# Tuning an antibody against the UPF0235 protein ENJ57_07570

Our target is ENJ57_07570, a UPF0235 family protein from Alphaproteobacteria, and our binder is an antibody Fv.

Target sequence: MPAPAPVFSVLSDGLRLSIRLTPKSSRDAIDGVVALADGQKVLRARVRAVPEKGKANTALIRLLAKTLKLPRSQVTLASGATSRIKTVKLEGDPARLRPGVETMLSRLAQETGS

Starting antibody: VH: EVQLVQSGPELKKPGASVKVSCKASGYTFTDYYMNWVRQAPGQGLEWMGWINTKTGKPTYADDFKGRFVFSLDTSVSTAYLQISSLKAEDTAVYYCERSSTGANWGQGTLVTVSS VL: DIQVTQSPSSLSASVGDRVTITCITSTDIGFGLNWYQQKPGKVPKLLISGASRLQPGVPSRFSGSGSGTDFTLTISSLQPEDVATYYCLQLTFLSSTFGQGTKVEIK

In silico complex, binder last:
Amino acid sequence: MPAPAPVFSVLSDGLRLSIRLTPKSSRDAIDGVVALADGQKVLRARVRAVPEKGKANTALIRLLAKTLKLPRSQVTLASGATSRIKTVKLEGDPARLRPGVETMLSRLAQETGS
Amino acid sequence: EVQLVQSGPELKKPGASVKVSCKASGYTFTDYYMNWVRQAPGQGLEWMGWINTKTGKPTYADDFKGRFVFSLDTSVSTAYLQISSLKAEDTAVYYCERSSTGANWGQGTLVTVSS
Amino acid sequence: DIQVTQSPSSLSASVGDRVTITCITSTDIGFGLNWYQQKPGKVPKLLISGASRLQPGVPSRFSGSGSGTDFTLTISSLQPEDVATYYCLQLTFLSSTFGQGTKVEIK
């Protein structure tokens, strides 16, 4: 059986993504997978929105939903509301969500590794 | 050890109803969605839809909206397919399939609709 | 809806031949494509997931390739036990669609 990608874990009703979010950036973008100082791997994301009043979190949810072509209602913040390290839940059948996330990760690796 | 055991073959007349069962074992039933797949004699596979086994919410392919109903009894780890107002063209083998890697299929249930 | 066109519909080849089956989708599905083998009277068996990931226990003569809209299943050296119908399945968030199937026979 293939191993899951380090940036996500499989749930019975979805996937859970680990995100490092940088607010107040020049653009809204998902930049690829990075390792944190402790070796944990996360998906690096940037948003223009400021961190105050949950604006950066809302922008992250919009960015992920757009990138993965999911309804926004199926992308929710699971933890890290006041932290740059966040957990986002994608709701749905993992068997269909996983290929979508893996496609995104593969395309991001091609863009950064070229 | 994952097993999906389906109910036996059914012979029905047009206009009747049938309920096919798919009993799961060897895993936590509510951890995986369940797909239903149809294969008419001599024909290819058709995806019918799936059911979220945690919530009971079904999703149907366009051609299967209407007379086809997915349901569950989680107390006995069983998924059901009910077909109402049976037509001759409903004659097929119906499979349940655990929605994971696509590796776990029930043995199939032949439903024959004949006058 | 996502259309899946599988070709050829049937083929006949000799033991040892290289066999190639293709699926073309109407829209970009990334790597969201599985390949199945169904022998006469049997349930479908998953061969390949994620376009190219060979399943445990599947002989290495089977391989899958492609991404986006064009996908290929290859049997590098056809064996007598490979007589079957082969199906691709697209998997997206909203739906799945099987290809029409390719019946492989040995002459």

The site centers on a target helix running through A95, R96, L97, T103 and R107. Around it lie loops carrying S12, K69 to P71, G92 and D93. Numbering is sequential along each chain, rather than following an antibody scheme.

Nothing here has been tested at the bench: the structures and all effects on binding are computed. Each trial modifies the best design so far and is compared with it.

## 1. Light-chain F31→L/L94→R

Light-chain F31, in CDR-L1, lies against target T103 and S106 and hydrogen-bonds to T103 through the backbone. L94, in CDR-L3, has no lasting contact with the target.

Together, the swaps are predicted to improve binding, and we keep both. L31 retains the hydrogen bond and rests against target E102 and T103, while R94 just grazes P71. Leucine may fit the helix surface better than a rigid ring, but we cannot divide the credit.

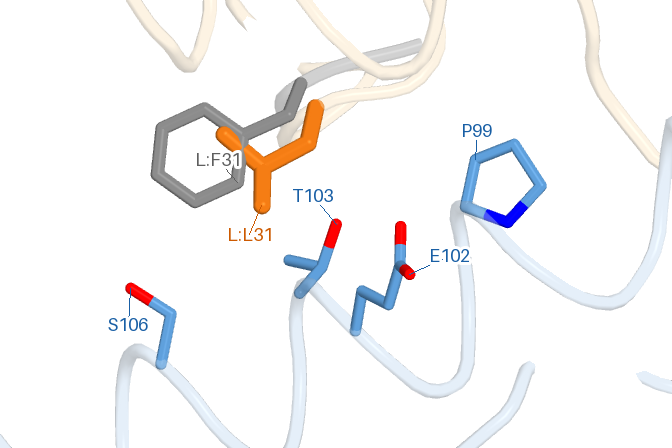
Light-chain F31→L beside target P99, E102, T103 and S106, with the old side chain in gray, the new one in orange and target residues in blue. The close-ups each come from a single predicted structure, whose polar contacts are dashed; the text goes by what most predictions agree on, which may be fewer bonds.

## 2. Heavy-chain S100→R/light-chain T92→A

Heavy-chain S100, in CDR-H3, only brushes target A95. Light-chain T92, in CDR-L3, makes a backbone hydrogen bond to target R96.

The computed effect is neutral, so we take neither swap. The arginine reaches target V10, while the alanine keeps only a faint contact with R96. A gain may offset a loss, or neither may matter much.

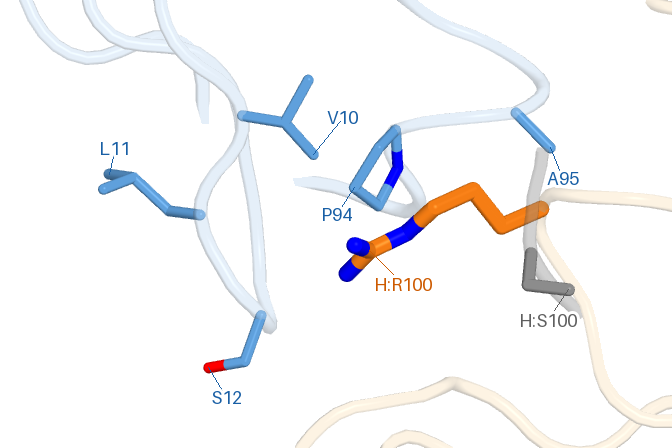
Heavy-chain S100→R near target V10, S12 and A95.

## 3. Light-chain I29→V

This CDR-L1 isoleucine makes only glancing contact with target T103.

Predicted binding is essentially unchanged, and isoleucine stays. Valine skims T103 in the same way, suggesting that the extra carbon does little at the interface.

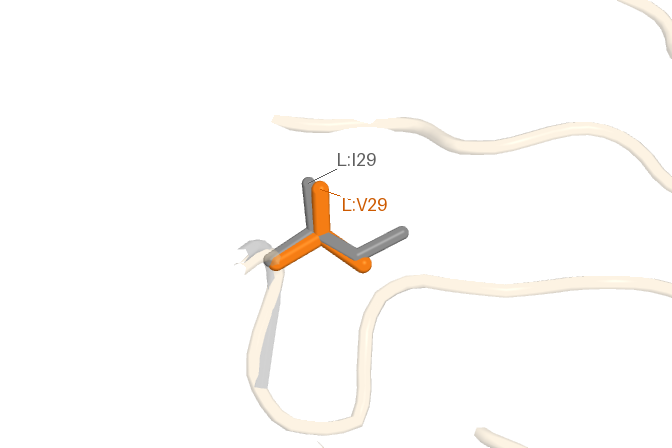
Light-chain I29→V, with no target residue near enough to be drawn.

## 4. Light-chain I29→L/G30→S

We stay with I29 and add its neighbor G30, which lightly touches target T103 and R107.

This pair is computed to be unfavorable, and we drop it. The antibody shifts on the target, bringing L29 against K69 and P71, and S30 just within reach of K69. The heavy chain gains contacts with target P94, D93 and S12 but loses one with G92. Light-chain D28 loses its salt bridge to target R107, and L31 leaves E102. Perhaps altered branching, or the loss of a flexible glycine, reshapes the loop.

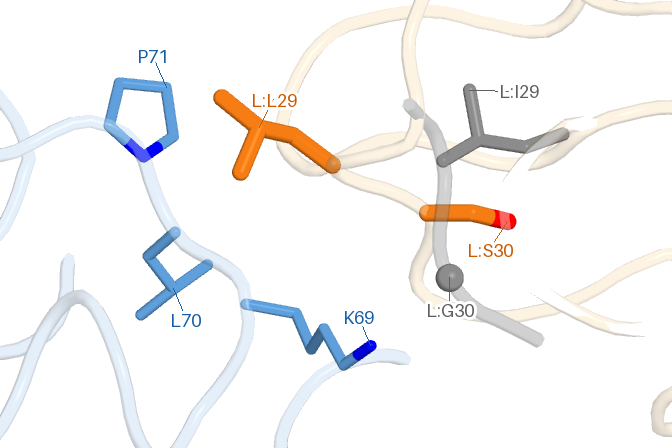
Light-chain I29→L/G30→S near target K69, L70 and P71, with the old binder laid onto the new pose.

## 5. Heavy-chain D31→N

Over in CDR-H1, D31 sits against target S12.

Removing its charge makes no appreciable difference to predicted binding, so we keep aspartate. Asparagine meets S12 too, and the contact apparently does not need an acid.

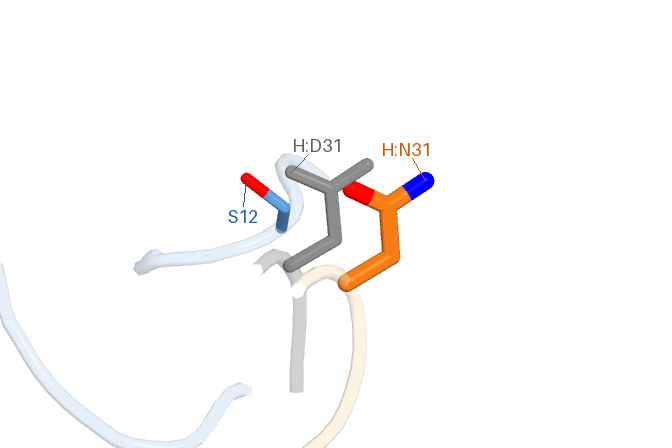
Heavy-chain D31→N beside target S12.

## 6. Heavy-chain D31→E

Here the same neighbor of target S12 keeps its charge and grows by one carbon.

The swap is computed to be neutral and is not carried forward. Glutamate also rests against S12, so this position seems tolerant of small changes in length as well as charge.

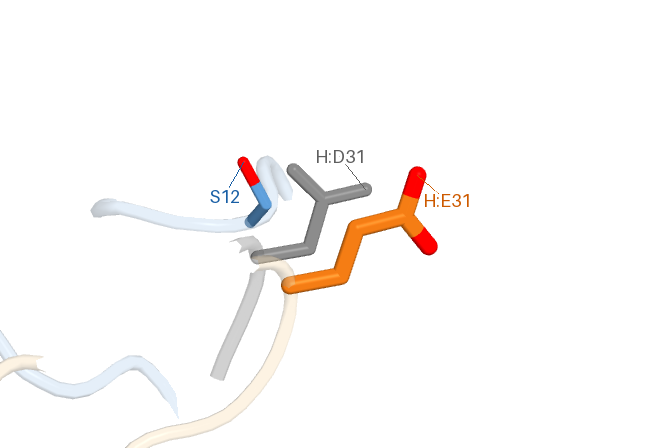
Heavy-chain D31→E beside target S12.

## 7. Heavy-chain Y33→F/light-chain R53→K

Heavy-chain Y33, in CDR-H1, covers target G92 and D93. Light-chain R53, in CDR-L2, forms a salt bridge with target E102 but also sits near the positive R98.

The combination is computed to be favorable and becomes the best design so far. F33 covers the same residues, so the hydroxyl looks dispensable. K53 keeps the salt bridge and, in this model, stands clear of R98, although light-chain L31 slips off E102. Reduced repulsion might help, but neither swap is tested alone.

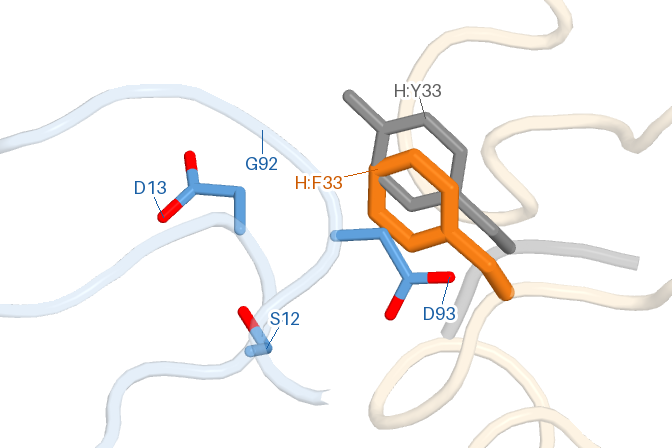
Heavy-chain Y33→F near target S12, G92 and D93.

## 8. Light-chain L91→I

L91, in CDR-L3, is only in slight contact with target A95 and R96.

Isoleucine is predicted to improve binding, and we carry it forward. It settles against R96, and heavy-chain D31's contact with target S12, which comes and goes between models, reappears. With a single swap, the credit is clear. Branching nearer the backbone probably puts nonpolar surface where the long arginine side chain can use it.

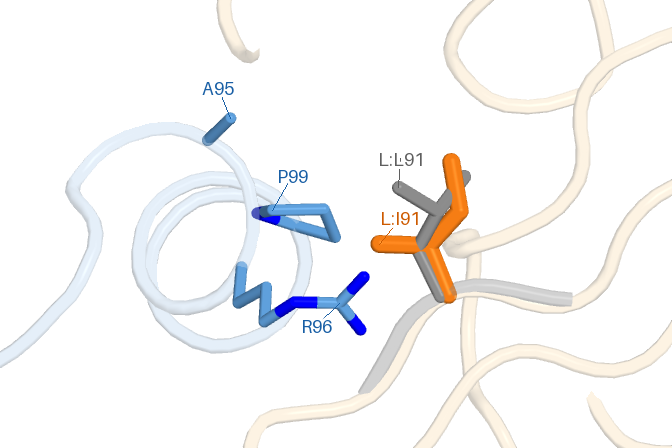
Light-chain L91→I near target A95, R96 and P99.

## 9. Light-chain D28→M

In the best design so far, this CDR-L1 aspartate forms a salt bridge with target R107 and a backbone hydrogen bond with K69.

The swap is predicted to impair binding, so aspartate stays. Methionine makes neither bond and merely grazes K69. Elsewhere, light-chain L31 regains target E102, and K53, which had drifted back toward target R98, moves away. Those changes do not compensate, most likely because a neutral side chain cannot replace the charge pairing with R107.

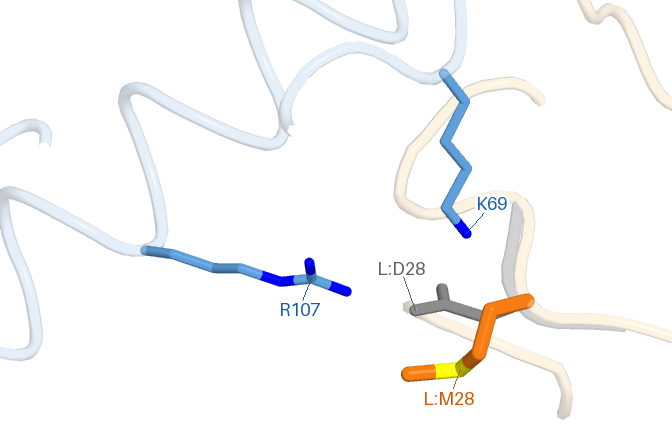
Light-chain D28→M near target K69 and R107.

## 10. Heavy-chain T30→S

T30, in CDR-H1, scarcely reaches target S12.

Predicted binding stays level, and we retain threonine. Serine has no consistent contact with the target, which suggests the original touch contributes little.

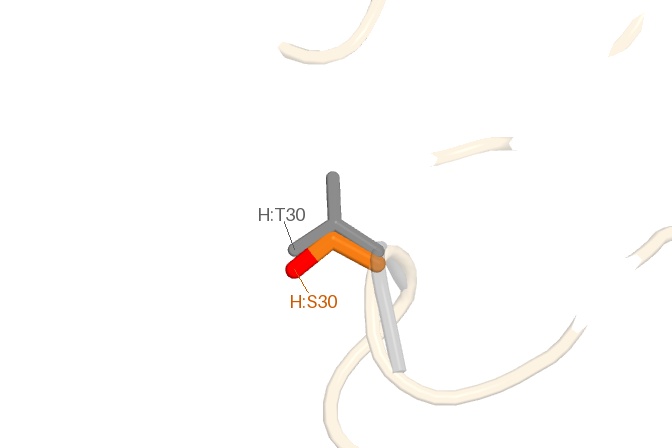
Heavy-chain T30→S, with no target residue near enough to be drawn.

## 11. Heavy-chain S99→G/light-chain F93→V

Heavy-chain S99, in CDR-H3, hydrogen-bonds to target D93. Light-chain F93, in CDR-L3, nestles among target L70, P71, Q74 and L97.

Shrinking both is computed to be strongly unfavorable, and we discard the pair. Glycine has no hydroxyl to offer D93 and only brushes A95. Valine touches L70, R96 and L97 but no longer reaches P71 or Q74. The lost hydrogen bond, the underfilled nonpolar patch, or both could be responsible.

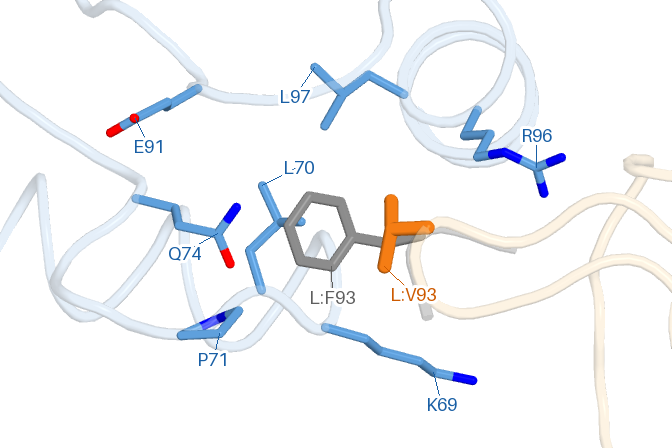
Light-chain F93→V among target L70, P71, Q74, R96 and L97.

## 12. Light-chain D28→P/G30→A

We return to D28, with its bonds to target K69 and R107, and to G30, which skims T103 and R107.

These swaps are predicted to impair binding and are set aside. Proline loses hold of the target, while alanine meets P99. Light-chain L31 no longer lies snugly against target T103, and heavy-chain D31 leaves S12. As with methionine, the missing salt bridge is a likely cost, and a stiffer loop may add to it.

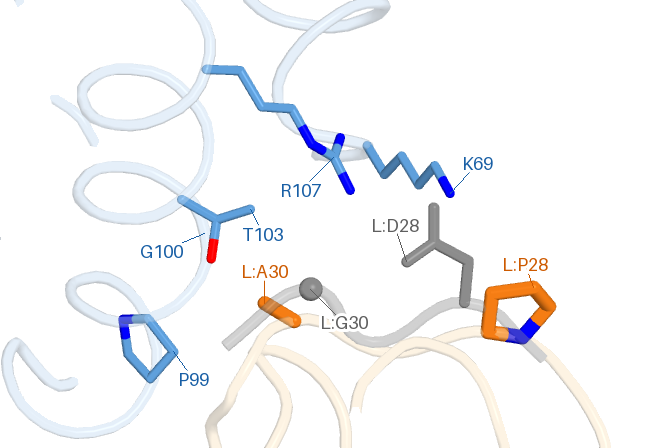
Light-chain D28→P/G30→A near target K69, P99, T103 and R107.

## 13. Light-chain D28→Y/I91→E

One swap replaces the partner of target K69 and R107. The other replaces the isoleucine lying against target R96.

Predicted binding is severely impaired, and we keep neither. The antibody cannot be placed reliably, so we have no new contacts to interpret. Tyrosine removes the charge facing R107, and glutamate may bury a charge where nonpolar contact is preferred, but these are inferences from chemistry.

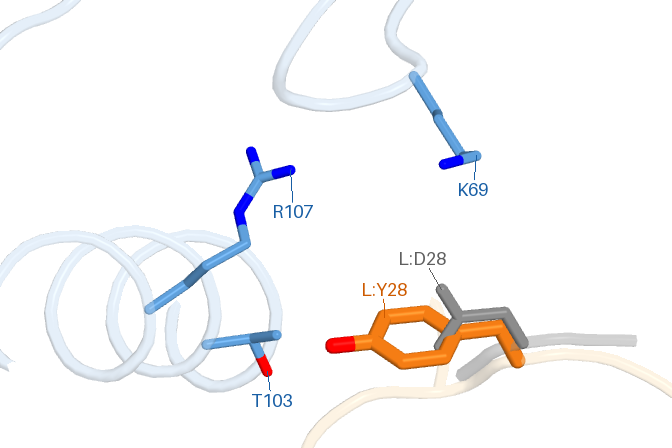
Light-chain D28→Y near target K69, T103 and R107.

## 14. Light-chain L31→E/S95→E

L31 rests against target T103 and hydrogen-bonds to it through the backbone. S95, in CDR-L3, makes a backbone hydrogen bond to target R96.

The two glutamates are computed to be highly unfavorable, and the best design so far stands. Both backbone bonds survive, and heavy-chain N35 gains a hydrogen bond to R96. However, E31 lacks leucine's close fit against T103, and heavy-chain D31 loses target S12. These contacts hardly explain so large a drop. Repulsion between E31 and nearby target E102 is one possibility.

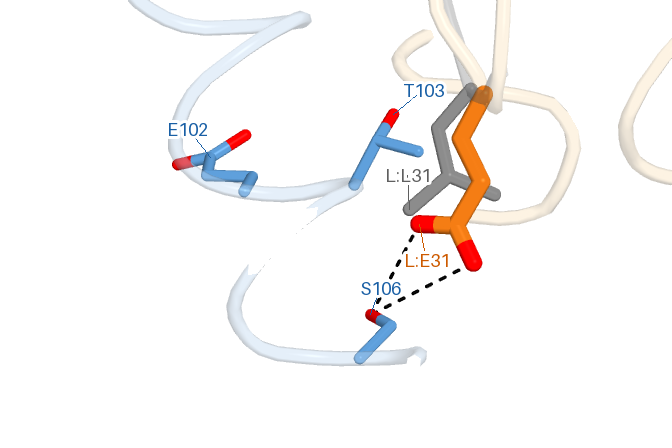
Light-chain L31→E beside target E102, T103 and S106.

## 15. Heavy-chain S99→H/light-chain L31→P

Heavy-chain S99 supplies the hydrogen bond to target D93, and light-chain L31 both leans on and bonds to target T103.

This pair is predicted to impair binding sharply and is not kept. No trustworthy arrangement of the complex emerges. Histidine may be too bulky for serine's place, and proline, which lacks a backbone NH, may disrupt the bond to T103 or bend the loop.

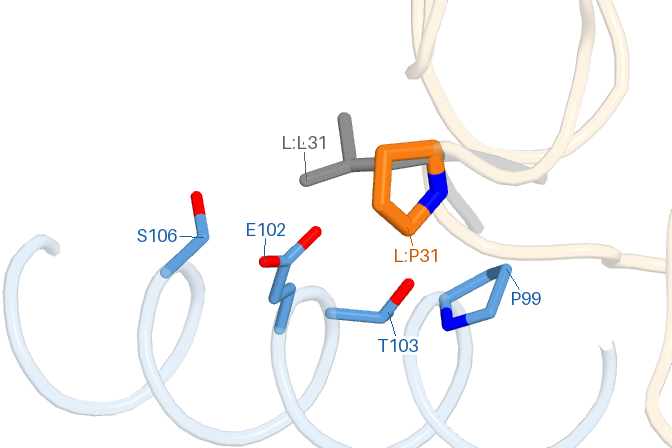
Light-chain L31→P near target P99, E102, T103 and S106, with the variant laid onto the earlier design's pose.

## What this target wants

The best design overall comes from trial 8 and carries heavy-chain Y33→F and light-chain F31→L/R53→K/L91→I/L94→R. Its predicted binding is far better than the starting antibody's, and its interface is modelled with confidence.

Final antibody: VH: EVQLVQSGPELKKPGASVKVSCKASGYTFTDYFMNWVRQAPGQGLEWMGWINTKTGKPTYADDFKGRFVFSLDTSVSTAYLQISSLKAEDTAVYYCERSSTGANWGQGTLVTVSS VL: DIQVTQSPSSLSASVGDRVTITCITSTDIGLGLNWYQQKPGKVPKLLISGASKLQPGVPSRFSGSGSGTDFTLTISSLQPEDVATYYCLQITFRSSTFGQGTKVEIK

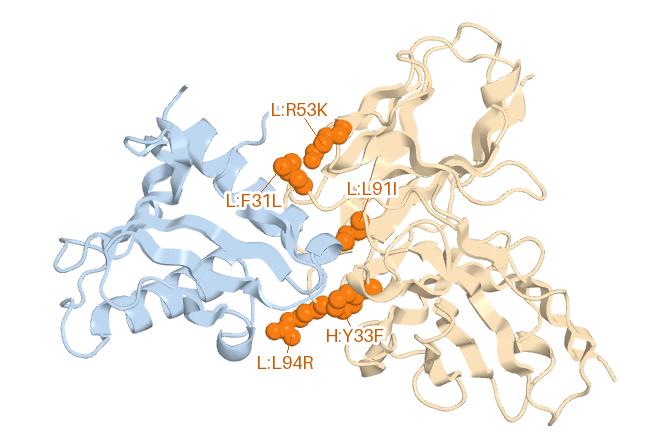
The final complex, with the target in pale blue, the binder in pale orange and side chains that differ from the start as orange spheres.

The predictions favor a CDR-L3 that surrounds target R96, with isoleucine at light-chain 91 and hydrogen bonds from T92, S95 and S96. They also favor aspartate at light-chain 28, facing target R107. The evidence is firmest at positions 91 and 28, where single swaps changed the outcome.

With less certainty, they favor leucine at light-chain 31 against target T103, lysine at light-chain 53 opposite E102, and a large nonpolar ring at light-chain 93 among L70, P71 and L97. On the heavy chain, the preferred design has phenylalanine at 33 over target G92 and D93, and a small hydrogen-bonding serine at 99 for D93. Heavy-chain W50 against target R96 and K54 bonded to S12 complete the interface, though neither was varied.

Conservative swaps at heavy-chain 30 and 31, or valine at light-chain 29, change little. The predictions argue against removing the acid at light-chain 28. From paired swaps, they also caution against glutamate at light-chain 31, 91 or 95, proline in CDR-L1, replacing light-chain G30 or heavy-chain S99, and shrinking light-chain F93.